# Binding a fungal YDG domain

An exposed phenylalanine marked one end of the site on this target, a YDG domain-containing protein from Agaricomycetes. Beyond it lay an arginine-bearing helix, a threonine-rich loop and a patch built around a proline. All structures and binding effects described here were computed, and none was measured.

Target sequence: MGRFEDLRKRIMGNKDLYPQDLQDESDKRFGEIPGIPVFSTWDNREEMRKAKMHVVTTAGIAGSQDGAYSIVLSGGYVDDSDDGDFISYTGAGGTEGRDDSFGGDRSHRIDQTFSHPHNRALKKSAEMGKPVRVIRGAALKSKYAPSFGYRYDGLYNVIRTYETKGKEGHIVCKFELKRQEGQPPLPIRRVL

Starting minibinder, 83 residues: QEETLEERFERLKEEVREELEEEYREQRNRRGRRRAEDFDFEEFLDWIDNADIYDFFRDIDSYLDAFEEYLYLDDDDDDDDDR

Here is the predicted structure of the unmutated complex.
Amino acid sequence: MGRFEDLRKRIMGNKDLYPQDLQDESDKRFGEIPGIPVFSTWDNREEMRKAKMHVVTTAGIAGSQDGAYSIVLSGGYVDDSDDGDFISYTGAGGTEGRDDSFGGDRSHRIDQTFSHPHNRALKKSAEMGKPVRVIRGAALKSKYAPSFGYRYDGLYNVIRTYETKGKEGHIVCKFELKRQEGQPPLPIRRVL
Amino acid sequence: QEETLEERFERLKEEVREELEEEYREQRNRRGRRRAEDFDFEEFLDWIDNADIYDFFRDIDSYLDAFEEYLYLDDDDDDDDDR
Repeated sequence: MGRFEDLRKRIMGNKDLYPQDLQDESDKRFGEIPGIPVFSTWDNREEMRKAKMHVVTTAGIAGSQDGAYSIVLSGGYVDDSDDGDFISYTGAGGTEGRDDSFGGDRSHRIDQTFSHPHNRALKKSAEMGKPVRVIRGAALKSKYAPSFGYRYDGLYNVIRTYETKGKEGHIVCKFELKRQEGQPPLPIRRVL
Repeated sequence: QEETLEERFERLKEEVREELEEEYREQRNRRGRRRAEDFDFEEFLDWIDNADIYDFFRDIDSYLDAFEEYLYLDDDDDDDDDR
């Protein structure tokens, strides 16, 4: 346990602040969510949180020290790529504006590291072979993006992690994901 | 008189932030300047300020684990520079 054991105990001592719908085991589930098939959709992030599909409201990565449960591909990172069954996903951290939600031009200001807790979670998933639920959002610039809201696109494995120089000149953490076999083929966005 | 749940949550976040800032400052003073790019403490503090109650209680242990590892696992690497 560590240097912050007393702080953790103080945080946990505020149990009456816990939202009633927080669940200790259902919030930490790897793999499929019972009763929710591949290609289920939600209008927004809050509905996904309620369904336990992606248990955080703003972060793109939901995980713990045991690995990442799920990620959301929704655009906003210049270094992401989406080839459907293969995804090159850019980690969290190092962005300009310090969570300034203005303007949608999120740029990397400093290097990302695997010490960032969300990046640690994905790296742990690669090391342990844990499945990751992948959700695509409509804002993603990809032929695989849904037309509206968010869509669960099945389980992937993190098959490679590395650091590299991103297009904006800073180090980014990269996660290569490969879709597990035996799942229905990904829909392709219809051209109008 | 009575704090709302929202006020108590914001007070908790402030207390956590203050303790983390104190520990960060103490470790920098003891060992000098660390490589800042290994862990973005400013982003951690910004996350605390902006996290809602679900994100905070779900992610705080993971953030504390990563911060603790940054603060204490890097110490031995820096000692080799004066040899």

Binder helices 1 and 3 surrounded target F4, and helix 3 also reached target R8, T57, T58 and P117. Each candidate was made from the baseline, the best design so far, and compared with it. Mutations always refer to the binder.

## The loop before helix 2 and the acidic contacts

Candidate 1 carried D40→N, at a loop residue that rested against target I110. Predicted binding was stronger, and N40 entered the baseline. The asparagine only grazed I110, so the contacts did not explain the gain; removing a charge from a very acidic stretch may have helped.

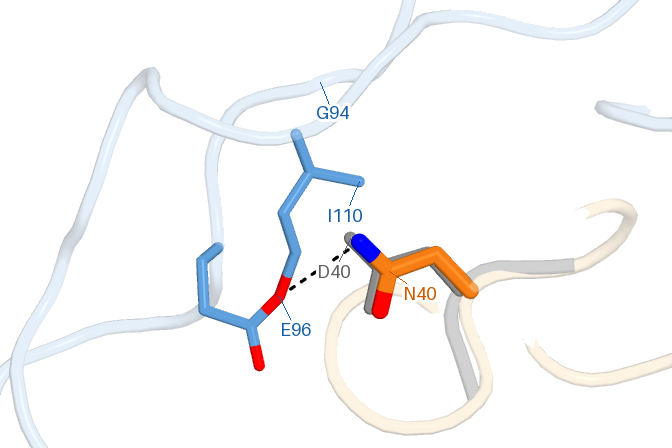
D40→N near target G94, E96 and I110, with the old side chain gray, the new one orange and target residues blue. The close-ups each come from a single predicted structure, whose polar contacts are dashed; the text counts only contacts that most of the models share.

Candidate 2 combined E43→Y, D55→I and E68→T. E43 had hydrogen-bonded to the backbone of target G94, and D55 to target T57 and T58. E68 had touched target F4, bonded to the R3 backbone and formed a salt bridge with R8. The combination was predicted to be severely damaging. No reliable binding arrangement emerged, plausibly because several polar anchors were replaced together.

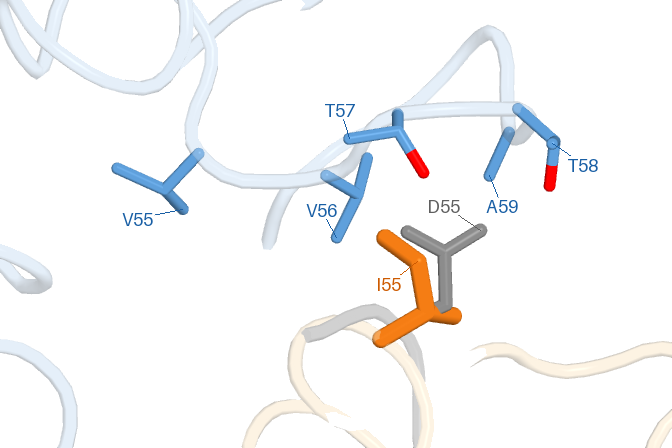
D55→I laid onto the baseline pose, beside target V55 through A59.

Candidate 3 introduced F39→L, E68→K and D75→N. F39 had brushed target S115, E68 had paired with target R8, and D75 had no lasting partner. Predicted binding was much weaker, and the binder's placement became uncertain. Lysine could have been repelled by target R3 and R8, although its effect was not isolated.

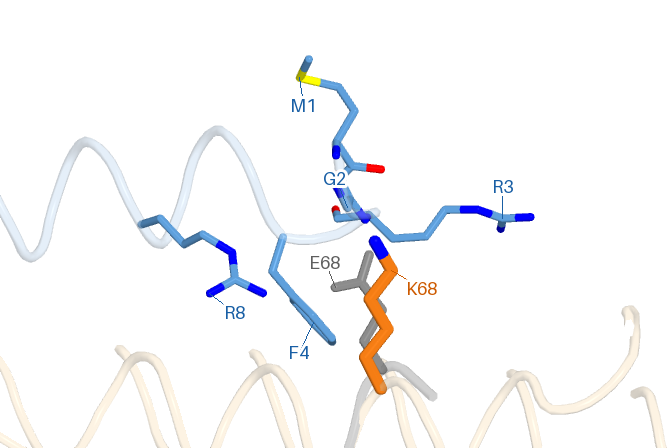
E68→K laid onto the baseline pose, near target R3, F4 and R8.

Candidate 4 contained L5→G, S62→H and D65→Y. The original residues had met target L17, P117 and R8, respectively, the last through a salt bridge. Predicted binding fell sharply, leaving no dependable model of the complex. Lost packing, a lost charge pair or crowding by the new rings could each have contributed.

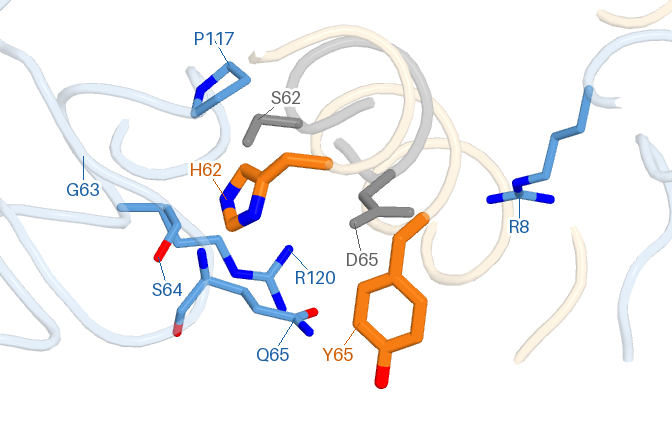
S62→H and D65→Y, with target R8, P117 and R120.

## Helix 1 and the contact face of helix 3

Candidate 5 made only E21→D, at a helix 1 position without persistent target contact. It was predicted to be highly damaging, and the binder could not be placed reliably. Interface contacts offered no explanation, though aspartate generally supports helices less well than glutamate.

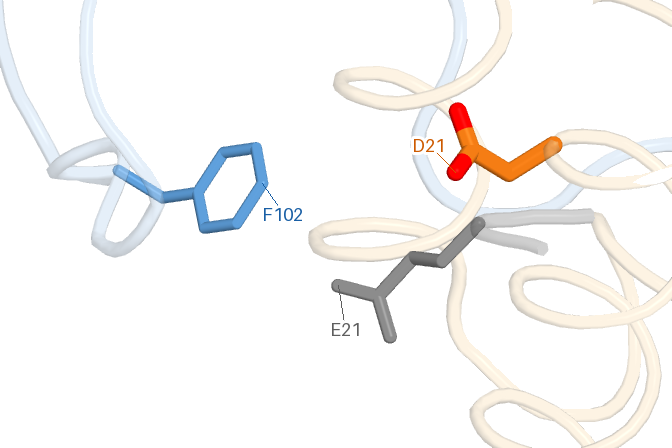
E21→D, shown with target F102.

Candidate 6 joined F9→Y, L12→I and D55→S. F9 had contacted target Y18, L12 had lain against target I11 and N14, and D55 had held the threonine loop. Predicted binding was far weaker, with no well-defined complex. Serine probably could not reproduce aspartate's hydrogen bonds, but the helix 1 mutations may also have mattered.

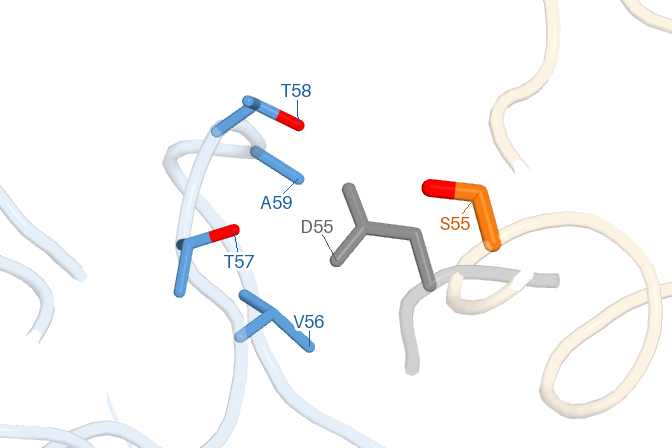
D55→S beside target V56, T57, T58 and A59.

Candidate 7 tested E68→Q alone, neutralizing a salt-bridge partner of target R8. Predicted binding weakened. Glutamine still touched target F4 and hydrogen-bonded to R8, but lost the salt bridge and the bond to the R3 backbone. Because the two side chains are similar in size, this suggested that the charge itself was useful.

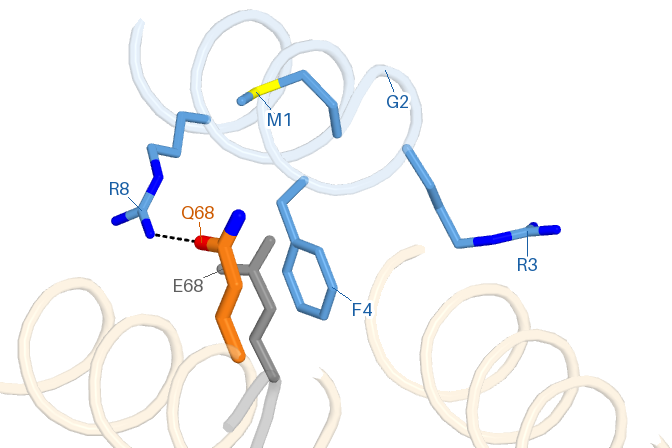
E68→Q near target R3, F4 and R8.

Candidate 8 brought together E42→Q, E43→D and Y54→R. In the baseline, E42 had no stable contact, E43 met target G93 and G94, and Y54 leaned on target P19, L22 and R49. The set was predicted to be very damaging. Without a trustworthy bound structure, the loss could not be traced to any one mutation.

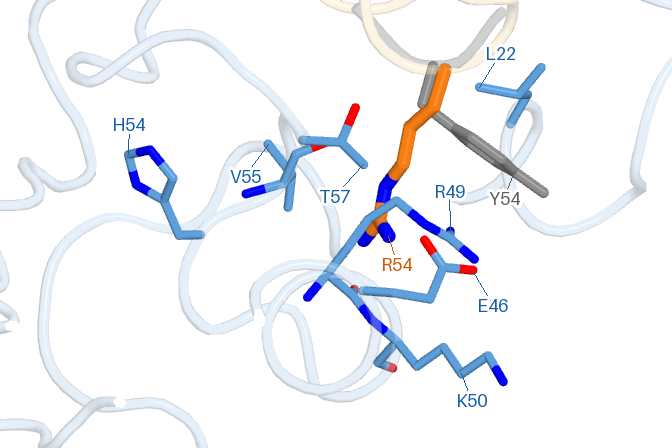
Y54→R laid onto the baseline pose, among target L22, E46, R49 and T57.

## The hydrophobic patches at target F4 and P117

Candidate 9 carried L12→N, L64→F and D75→N. L12 had touched target I11 and N14, L64 had sat against target F4 and R8, and D75 had been unengaged. Predicted binding was weaker. F64 additionally reached target I11 and M12, while N12 exchanged its former partners for target L17. The extra aromatic contact apparently did not offset disturbed packing along helix 1.

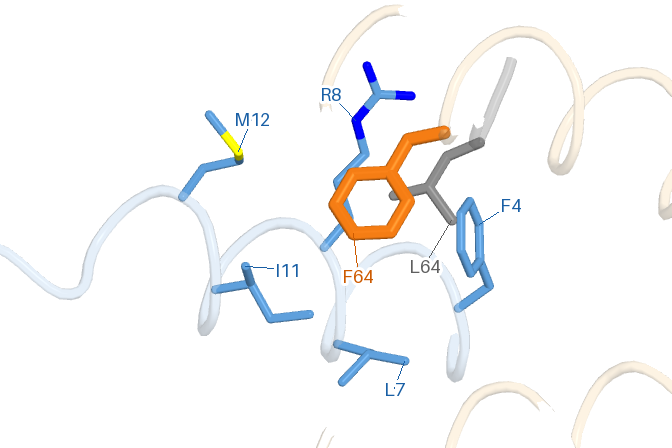
L64→F with target F4, L7, R8, I11 and M12.

Candidate 10 combined F41→A, L64→R and D75→E. Of the old residues, only L64 had consistently touched the target, at F4 and R8. These mutations were predicted to be damaging. R64 kept only the F4 contact, the binder shifted, and its E19 lost a salt bridge to target R10. A positive charge beside target R8 was a plausible cause, though losing F41 might have affected the binder's own fold.

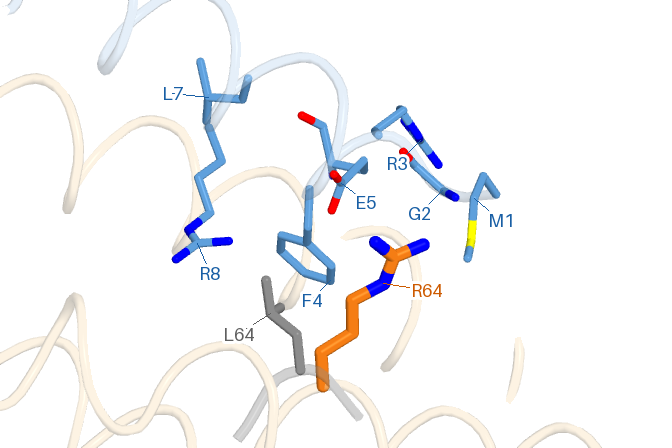
L64→R near target F4, E5, L7 and R8.

Candidate 11 introduced R58→M, Y63→W and A66→V. R58 had formed a salt bridge with target D27 but also lay near the positive target residues R49 and K52. Y63 had touched target P117, and A66 target R120. The trio was predicted to be advantageous and joined N40 in the baseline.

M58 stayed against target D27, V55 and V56 without bringing like charges together. W63 covered target H116 and P117, and V66 reached target S115, P117 and R120. Reduced repulsion and broader packing probably outweighed the lost salt bridge, but their shares could not be separated.

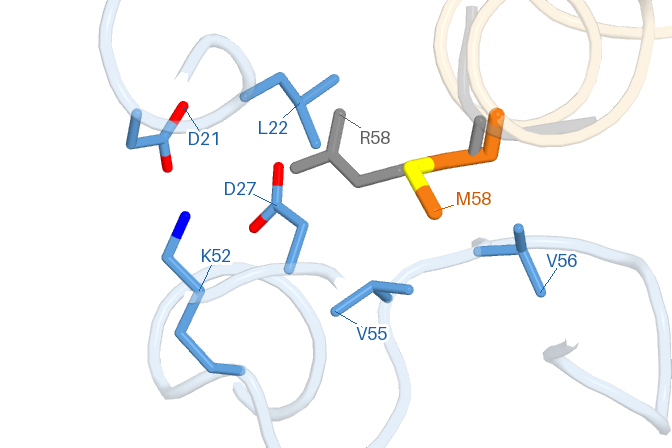
R58→M among target L22, D27, K52, V55 and V56.

## Helix 2 and the threonine loop

Candidate 12 contained R31→M, E42→Q and E43→D. Only E43 had held steady contacts, with target G93, G94 and H116. Predicted binding was essentially unchanged, so the baseline was retained. D43 preserved those contacts, which may explain the tolerance; Q42 skimmed target I110, and M31 found no partner.

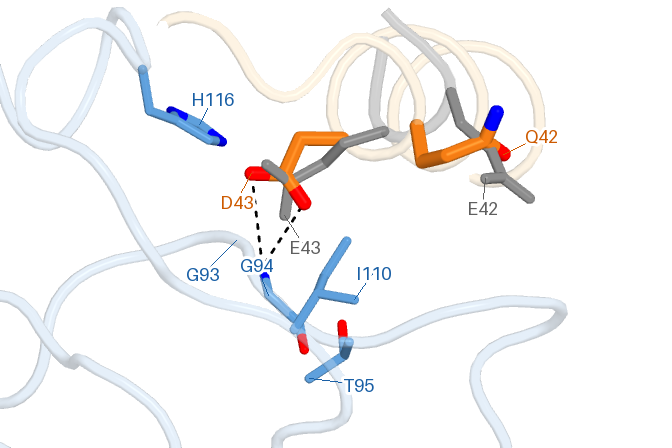
E43→D and E42→Q, with target G93, G94, I110 and H116.

Candidate 13 made L5→P, Y54→R and E68→D. L5 had touched target L17; Y54 had met target Y18, P19, L22, R49 and T57; and E68 had paired with target R8. Predicted binding was stronger, and all three mutations were carried forward.

R54 formed a salt bridge with target E46, despite lying near R49. D68 now paired with target R3, while P5 scarcely reached L17. The new charge pairs may have supplied the gain. Y54→R had also appeared in candidate 8, whose other mutations were tolerated in candidate 12, so these effects seemed to depend on the surrounding sequence.

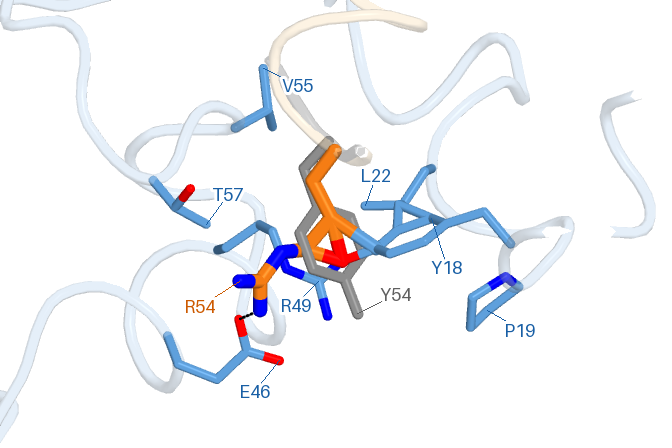
Y54→R among target Y18, E46, R49 and T57.

Candidate 14 combined D46→N, D55→P and D68→N. D46 had grazed target G97, and D68 had engaged target R3 and F4. D55 had hydrogen-bonded to the backbone of target T57, T58 and A59 and to both threonine side chains. Predicted binding was much weaker. P55 made none of those bonds, N68 lost the salt bridge, and N46 remained peripheral. Losing polar anchors at both ends of helix 3 was the likely cause.

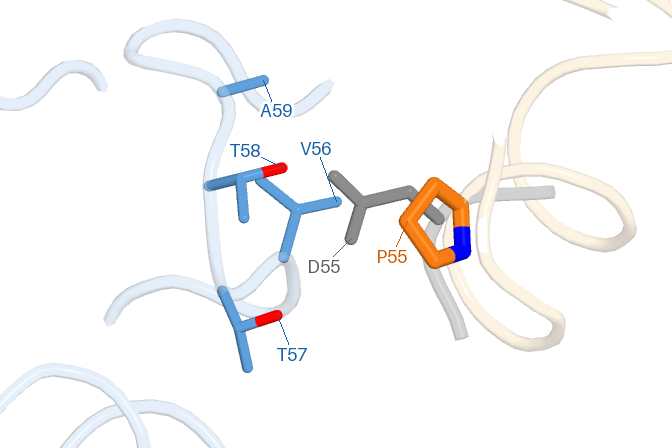
D55→P beside target V56 through A59.

Candidate 15 changed the same loop-binding aspartate by itself, with D55→Q. This was predicted to be severely damaging. Glutamine retained hydrogen bonding only to target T58. Consistent with the isoleucine, serine and proline variants, the loop appeared to need a short, charged side chain that could accept bonds from backbone amides and hydroxyls together.

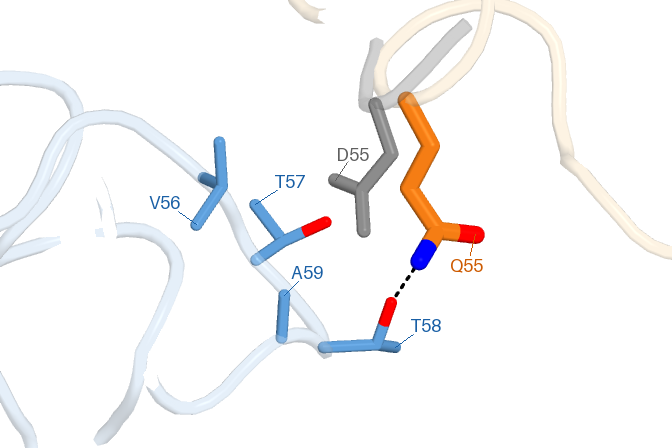
D55→Q with target V56, T57, T58 and A59.

## The aromatic contact at target F4

Candidate 16 carried F67→L, replacing a ring that lay against target F4. Predicted binding was weaker. Leucine still touched F4, but binder D68 lost its salt bridge to target R3. The larger, flat ring may have fitted better and kept neighboring contacts aligned.

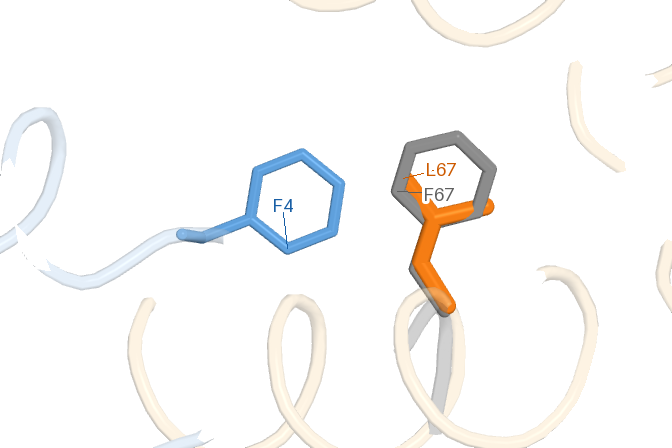
F67→L beside target F4.

## What the target favored

Candidate 13 was the best design overall, with far stronger predicted binding than the start. It carried L5→P, D40→N, Y54→R, R58→M, Y63→W, A66→V and E68→D.

Final sequence: QEETPEERFERLKEEVREELEEEYREQRNRRGRRRAEDFNFEEFLDWIDNADIRDFFMDIDSWLDVFDEYLYLDDDDDDDDDR

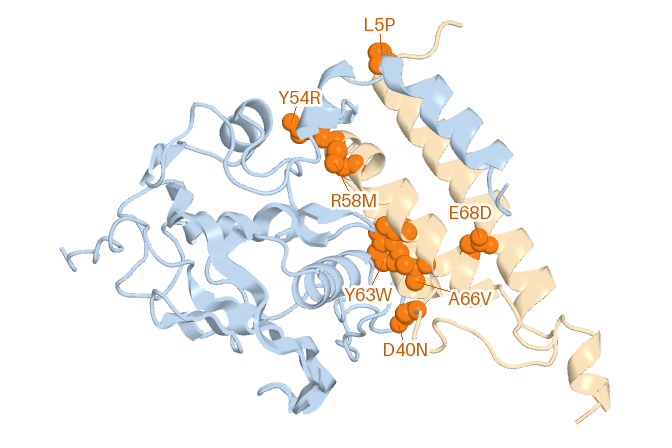
The final complex, with the target pale blue, the binder pale orange and side chains that differ from the start as orange spheres.

The predictions most clearly favored aspartate at binder position 55 for the target's threonine loop, an acid at 68 near target R3 and R8, and phenylalanine at 67 against target F4. Binder L12, V16, L20 and L64 supplied hydrophobic packing around target F4, L7 and I11, while binder D61 and D65 paired with target R8.

With support only from combined mutations, the predictions also favored an uncharged methionine at 58, larger hydrophobic side chains at 63 and 66 over target P117, and, in a suitable background, arginine at 54 facing target E46. They argued against replacing D55, neutralizing position 68 and, less certainly, placing positive charges at 64 or 68. Away from the main contacts, they preferred asparagine at 40 and glutamate at 21 over aspartate, so a position with little target contact was not necessarily free to vary.